# Fitting a minibinder to an ADF-H domain

The site on this ADF-H domain-containing protein from Zingiberales posed a mixed chemical problem. Greasy helical side chains lay among lysines, arginines and an aspartate, beside a serine-rich loop, so a binder had to cover nonpolar surface without stranding polar groups.

Target sequence: MAFLRSSSNASSGMGVAEDCRDIFLELQRKKTHRYVIFKIDEKQKQVIVEKTGGATESYDDFLASLPENDCRYAVYDFDFVTEENCQKSKIFFIAWSPSISRIRAKMLYATSKDRFRREMDGVHYEIQATDPSEVDLEILRDRAH

Starting 88-residue minibinder: SQQEEMLAVLALLERALKTGKKADFMEAADAITDFFTAQEYVEDDIELGFYPIAPGLSELSERVGEPGTEGKRQETLARVKALQKKIQ

The two are predicted to dock like this:
Amino acid sequence: MAFLRSSSNASSGMGVAEDCRDIFLELQRKKTHRYVIFKIDEKQKQVIVEKTGGATESYDDFLASLPENDCRYAVYDFDFVTEENCQKSKIFFIAWSPSISRIRAKMLYATSKDRFRREMDGVHYEIQATDPSEVDLEILRDRAH
Amino acid sequence: SQQEEMLAVLALLERALKTGKKADFMEAADAITDFFTAQEYVEDDIELGFYPIAPGLSELSERVGEPGTEGKRQETLARVKALQKKIQ
């Protein structure tokens, strides 16, 4: 049962903009996006899509999209080929929280994560990161296999 | 006042830390979110006192009762109680 303690129209907890779910489904099902960057919009009290990355963008392009001094959520579609020559995909949820981010941002992203994750049904792995070394491509590769 | 609102938030968090129920942690997380999104400015005493509590709340919610989390849970509860005393 999908339970929300509150919704954005009930004014409790962090809301989730409608297109967050739609864009995630495009990444998951249509493979048109390599990654999606999400941002909390404090004025609207909801998570919104900030940026999508195309299927041809590199992992370095993804990392460059993460701000040095502010928090984000992200999903990344990690593609690989197994030893049996099978194409596989693993979707990573990344909670990006640089230590130099504002205290308020770190708190809001921490308290909103579980509610937001419930909208991202089908994520395989979660990474909590405070700097790029904690989301290096090898970390994703090791978690996937 | 911000003091009264933060005390209400801390009471919810204290309950969650004592009961270990995910529903209590979710209620506390929503109340924290509501508190900080309703304020353009939070008084320094409250913000700095709360800052050490905020990291890992999601981890504590997922792992309450598991081995290796008791120290973090007790530390967090002690910080909640210390902030309660400071504001009261």
């Amino acid at each position: 049962m999908a339970f929300l303690r509150s919704s954005s129209n009930a004014s409790s907890g962090m809301g989730v903009a409608e297109d967050c779910r739609d864009i995630f489904l495009e990444l998951q099902r249509k493979k048109t996006h390599r990654y999606v960057i999400f941002k909390i919009d404090e004025k609207q009290k909801q998570v919104i899509v900030e940026k999508t990355g195309g299927a041809t963008e590199s992992y370095d392009d993804f990392l460059a999209s993460l701000p040095e001094n502010d928090c984000r959520y992200a999903v990344y579609d990690f593609d690989f080929v197994t030893e049996e020559n099978c194409q596989k995909s693993k979707i990573f949820f990344i909670a990006w929280s640089p230590s130099i981010s504002r205290i308020r941002a770190k708190m809001l992203y921490a308290t909103s994560k579980d509610r937001f994750r419930r909208e991202m049904d089908g994520v395989h792995y979660e990474i909590q990161a405070t700097d790029p070394s904690e989301v290096d491509l090898e970390i994703l590769r090791d978690r996937a296999h | 006042s911000q003091q009264e609102e933060m005390l209400a938030v801390l009471a919810l968090l204290e309950r969650a830390l004592k009961t270990g129920k995910k529903a209590d942690f979710m209620e506390a997380a929503d109340a924290i979110t509501d508190f900080f999104t309703a304020q353009e400015y939070v008084e320094d005493d409250i913000e700095l006192g709360f800052y050490p509590i905020a990291p890992g709340l999601s981890e504590l919610s997922e792992r309450v009762g598991e081995p290796g989390t008791e120290g973090k849970r007790q530390e967090t509860l002690a910080r909640v109680k210390a902030l309660q005393k400071k504001i009261q």

All structures and binding changes here were computed from modelled interfaces, not measured. Each mutant was made from and compared with the parent, the best design up to that point.

## Binder helix 2 and the loop after it

For the mutant with D to S at position 34 and Y to D at position 41, predicted binding strength shrank. Binder D34 had hydrogen-bonded to target S12 and the G13 backbone and formed a salt bridge with target K45. Serine managed only a bond to the target's S12 backbone. Loop position 41 grazed target R104 either way, making the lost aspartate the likelier cause.

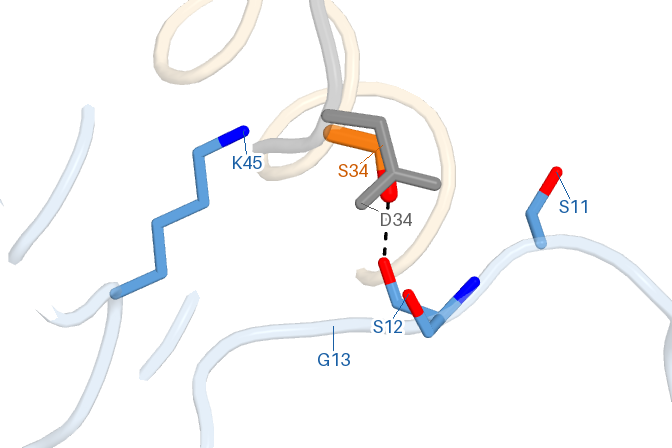
D to S at position 34, with the old side chain gray, the new one orange, and target S11, S12, G13 and K45 blue. Dashes in these pictures mark polar contacts in a single prediction; some don't hold up in repeat predictions, and the text doesn't count them.

Under D to E at position 30 and Y to N at position 41, modelled binding was far worse. Glutamate gained a hydrogen bond to target S12 but lost the salt bridge to target R115, while position 41 stayed peripheral. One extra methylene may have misplaced the charge.

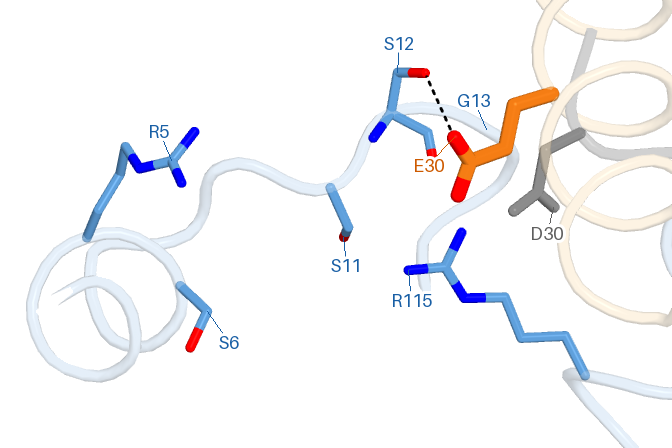
D to E at position 30, near target S12, G13 and R115.

Pairing D to E at position 30 with T to I at position 33 made binding drop sharply, per the model. In the parent, these positions held the bridge to target R115 and a hydrogen bond to target T111. Isoleucine lacks threonine's hydroxyl, but the mutant could not be placed reliably, so its contacts were unknown.

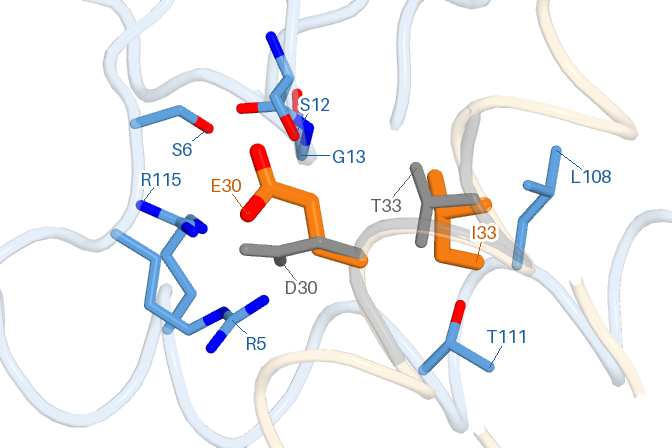
T to I at position 33 and D to E at position 30, overlaid on the parent's pose near target T111 and R115.

For T to M at position 33 alone, computed binding weakened. Methionine still lay against target G13 and M14 and reached L108, but gave up the hydrogen bond to target T111. Extra nonpolar contact apparently did not repay that loss.

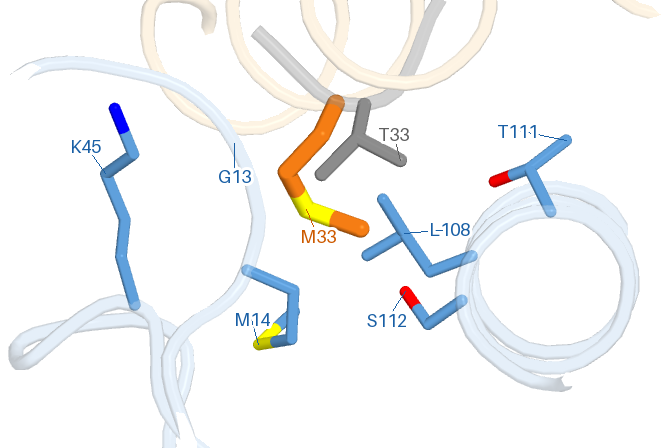
T to M at position 33, among target G13, M14, L108 and T111.

Under A to M at position 29 and E to P at position 40, predicted binding was better. Methionine met target T111, as alanine had, and binder K22 gained a salt bridge to target D114. Position 40 lost its backbone hydrogen bond to target R104. Fuller packing or a stiffer loop might have helped, but neither swap was tested alone. Both were carried into the new parent.

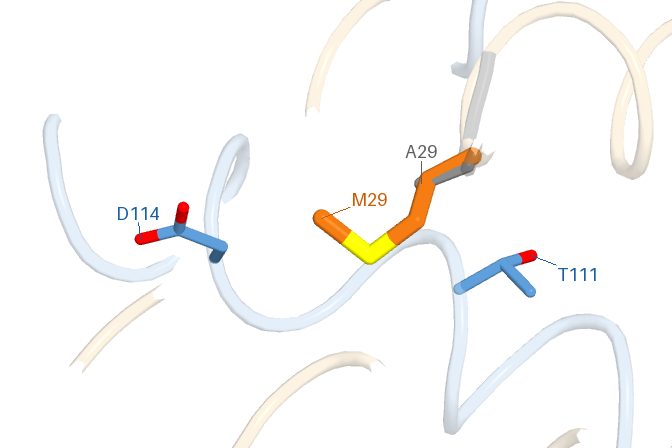
A to M at position 29, beside target T111 and D114.

Trying D to H at position 30 with T to Q at position 33 sent modelled binding steeply down. Histidine bonded to the target's S11 backbone, and glutamine to its M14 and T111 backbones. The bridge to target R115 vanished, however, suggesting that new hydrogen bonds were no substitute for that charge pair.

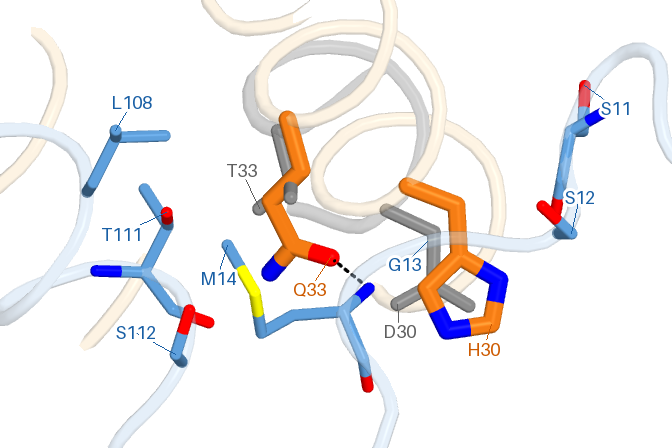
T to Q at position 33 and D to H at position 30, near target S11, M14 and T111.

## Around the target's charged helical patch and beyond

For M to H at position 26 with L to V at position 48, expected binding strength shrank greatly. On helix 2, histidine replaced methionine's packing against target D114 with a hydrogen bond and touched target R118. On helix 3, the shorter valine lost leucine's contact with target I103. Binder D34 also lost its bonds to target S12 and K45, so the cost may have been spread widely.

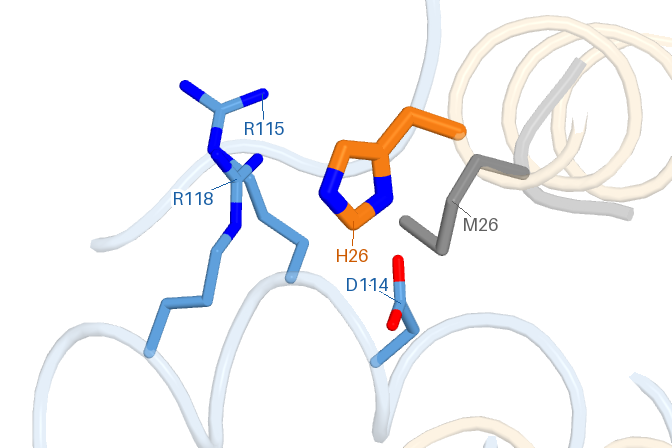
M to H at position 26, facing target D114, R115 and R118.

Under M to N at position 29 and S to E at position 58, computed binding was much worse. Asparagine still touched target T111. On helix 3, glutamate turned a glancing contact into packing against target A110 and a salt bridge with target K113, although binder S61 lost its hydrogen bond to target D114. These contacts did not explain so large a decline.

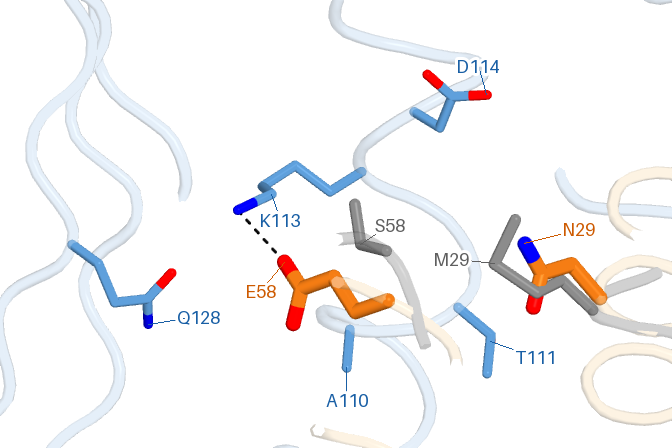
S to E at position 58 and M to N at position 29, near target A110, T111 and K113.

With A to K at position 78, binding held about steady, per the model. Neither side chain on helix 4 made lasting contact with the target, and the parent was retained.

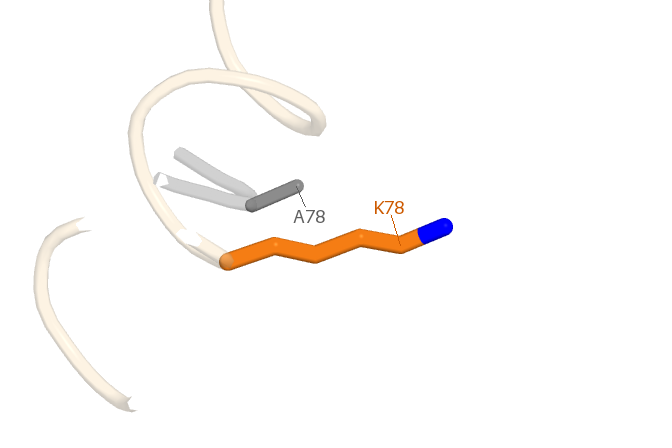
A to K at position 78, with no target residue close enough to draw.

For M to K at position 29 with Y to E at position 41, predicted binding weakened. Lysine stayed against target T111 and bridged to target D114, but binder K22 lost its own bridge there. Position 41 still only brushed target R104. Exchanging one bridge for another perhaps offered nothing to offset losing the nonpolar methionine.

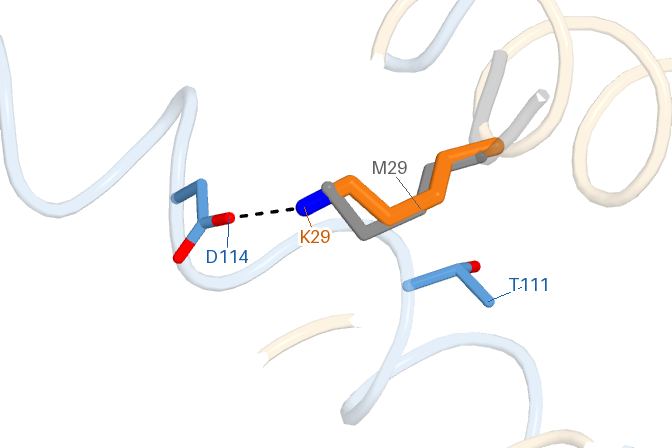
M to K at position 29, beside target T111 and D114.

Under D to L at position 34, modelled binding was far worse. Leucine kept none of aspartate's contacts with target S12, G13 and K45, and binder Y51 and S61 also lost hydrogen bonds. This lone swap supported the inference from serine that the carboxylate tied the target's loop and lysine to the binder.

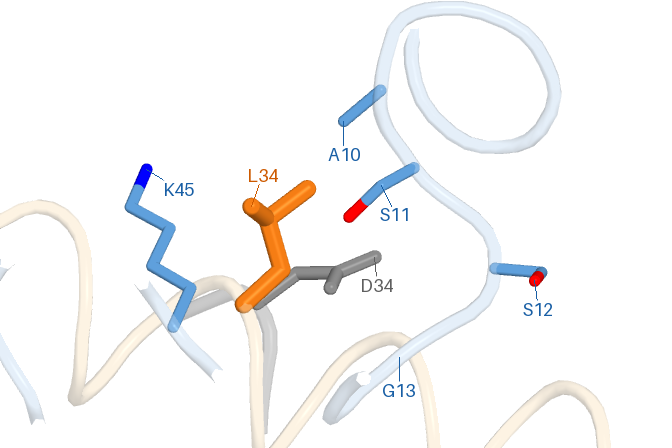
D to L at position 34, near target S12, G13 and K45.

Combining M to R at position 26 with S to A at position 58 made binding rise, per the model. Arginine turned plain packing against target D114 into a salt bridge and lay along target R118 despite their like charges. Binder A58 made a backbone hydrogen bond to target K113. Binder K22 and S61 lost their bonds to target D114, but binder E62 no longer crowded it with negative charge. Better charge matching was a plausible reason, though neither swap was isolated. Both joined the parent.

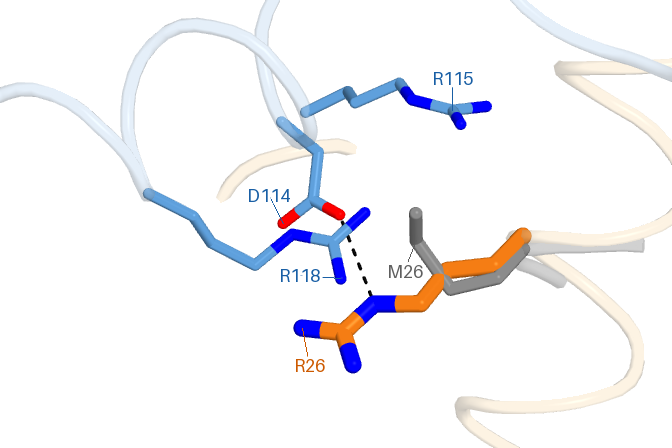
M to R at position 26, facing target D114, R115 and R118.

For L to V at position 48 with S to W at position 61, computed binding strength fell sharply. On helix 3, tryptophan packed and hydrogen-bonded against target D114, which serine had only skimmed, while binder R26 slipped off target R118 and approached the like-charged R115. Valine again missed target I103. Crowding, lost packing or both could have been responsible.

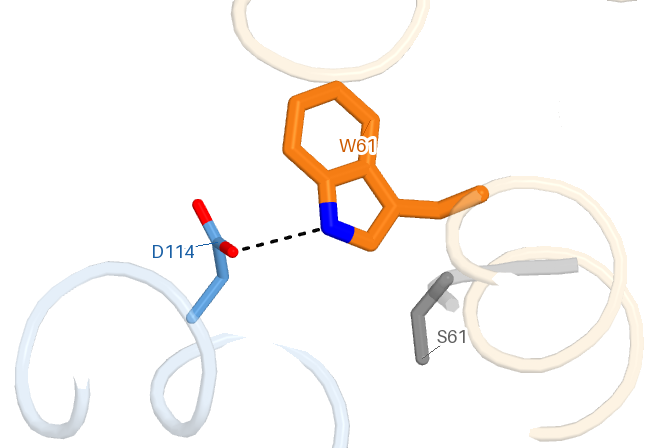
S to W at position 61 beside target D114, with the old binder overlaid on the new pose.

## The helix 2 face and its supporting scaffold

Under D to V at position 30, predicted binding was much worse. Valine preserved the packing against target S12 and G13 but could not pair with target R115. With no accompanying swap, this was the clearest sign that the bridge mattered.

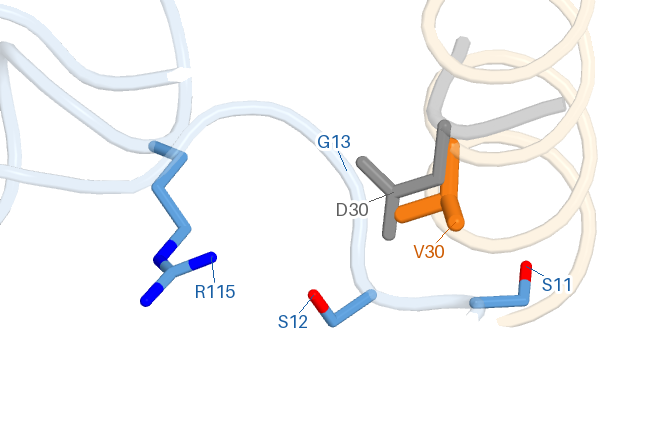
D to V at position 30, near target S12, G13 and R115.

Trying L to S at position 13 raised modelled binding. This helix 1 position had no stable target contact before or after. Elsewhere, binder E47 gained a salt bridge to target R104, and binder E47 and Y51 settled against target M107. The effect was presumably indirect, perhaps through a shift of helix 3. This mutant became the parent.

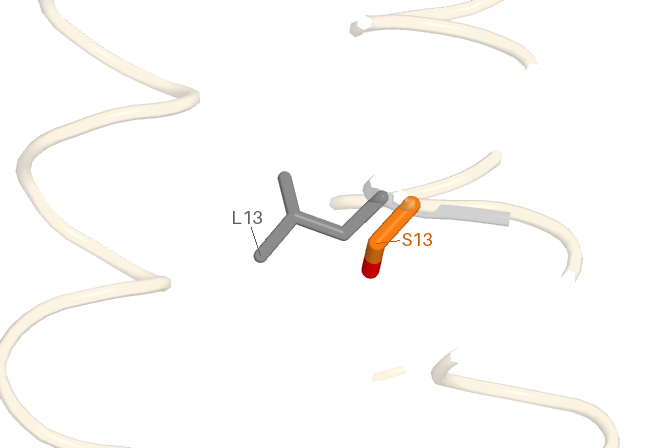
L to S at position 13, with no target residue near enough to show.

For F to Y at position 36, expected binding strength shrank. Tyrosine kept the contacts with target R104 and M107 and added L108. However, binder T33 and T37 lost touch with target L108, and binder E47 lost its bridge to target R104. The added hydroxyl seemed to unsettle its neighbours.

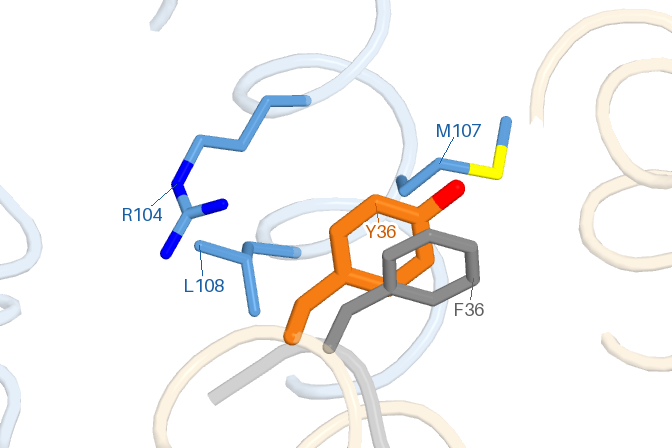
F to Y at position 36, against target R104, M107 and L108.

## The whole interface

The best design carried L to S at position 13, M to R at 26, A to M at 29, E to P at 40 and S to A at 58. Its interface was confidently modelled, and its predicted binding was far better than the starting design's.

Final sequence: SQQEEMLAVLALSERALKTGKKADFREAMDAITDFFTAQPYVEDDIELGFYPIAPGLAELSERVGEPGTEGKRQETLARVKALQKKIQ

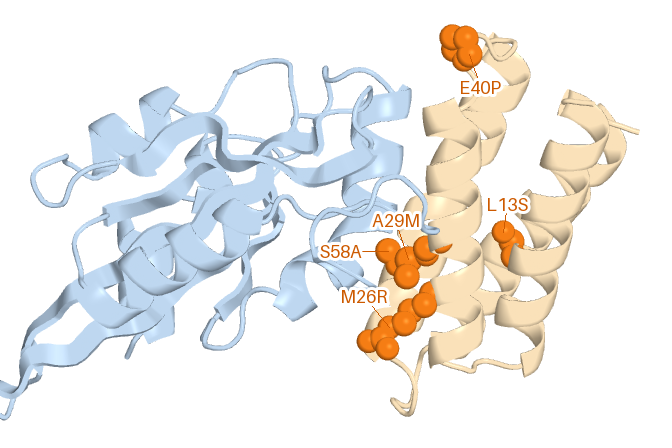
The final complex, with the target pale blue, the binder pale orange and side chains changed from the start as orange spheres.

The predictions favored short polar side chains on binder helix 2: aspartate at 30 for target R115, aspartate at 34 for target S12, G13 and K45, and threonine at 33 for target T111. Alongside their partner swaps, they also favored methionine at 29 over target T111 and arginine at 26 opposite target D114. Binder F36, F50, Y51 and A54 covered target M107, though of these only position 36 was varied.

The predictions argued against replacing either aspartate, enlarging position 33 or adding a hydroxyl at 36. Less certainly, since the swaps came in pairs, they disfavored polar residues at 29, a shorter side chain at 48 and bulk at 61. In these models, a new contact seldom made up for displacing a well-placed one.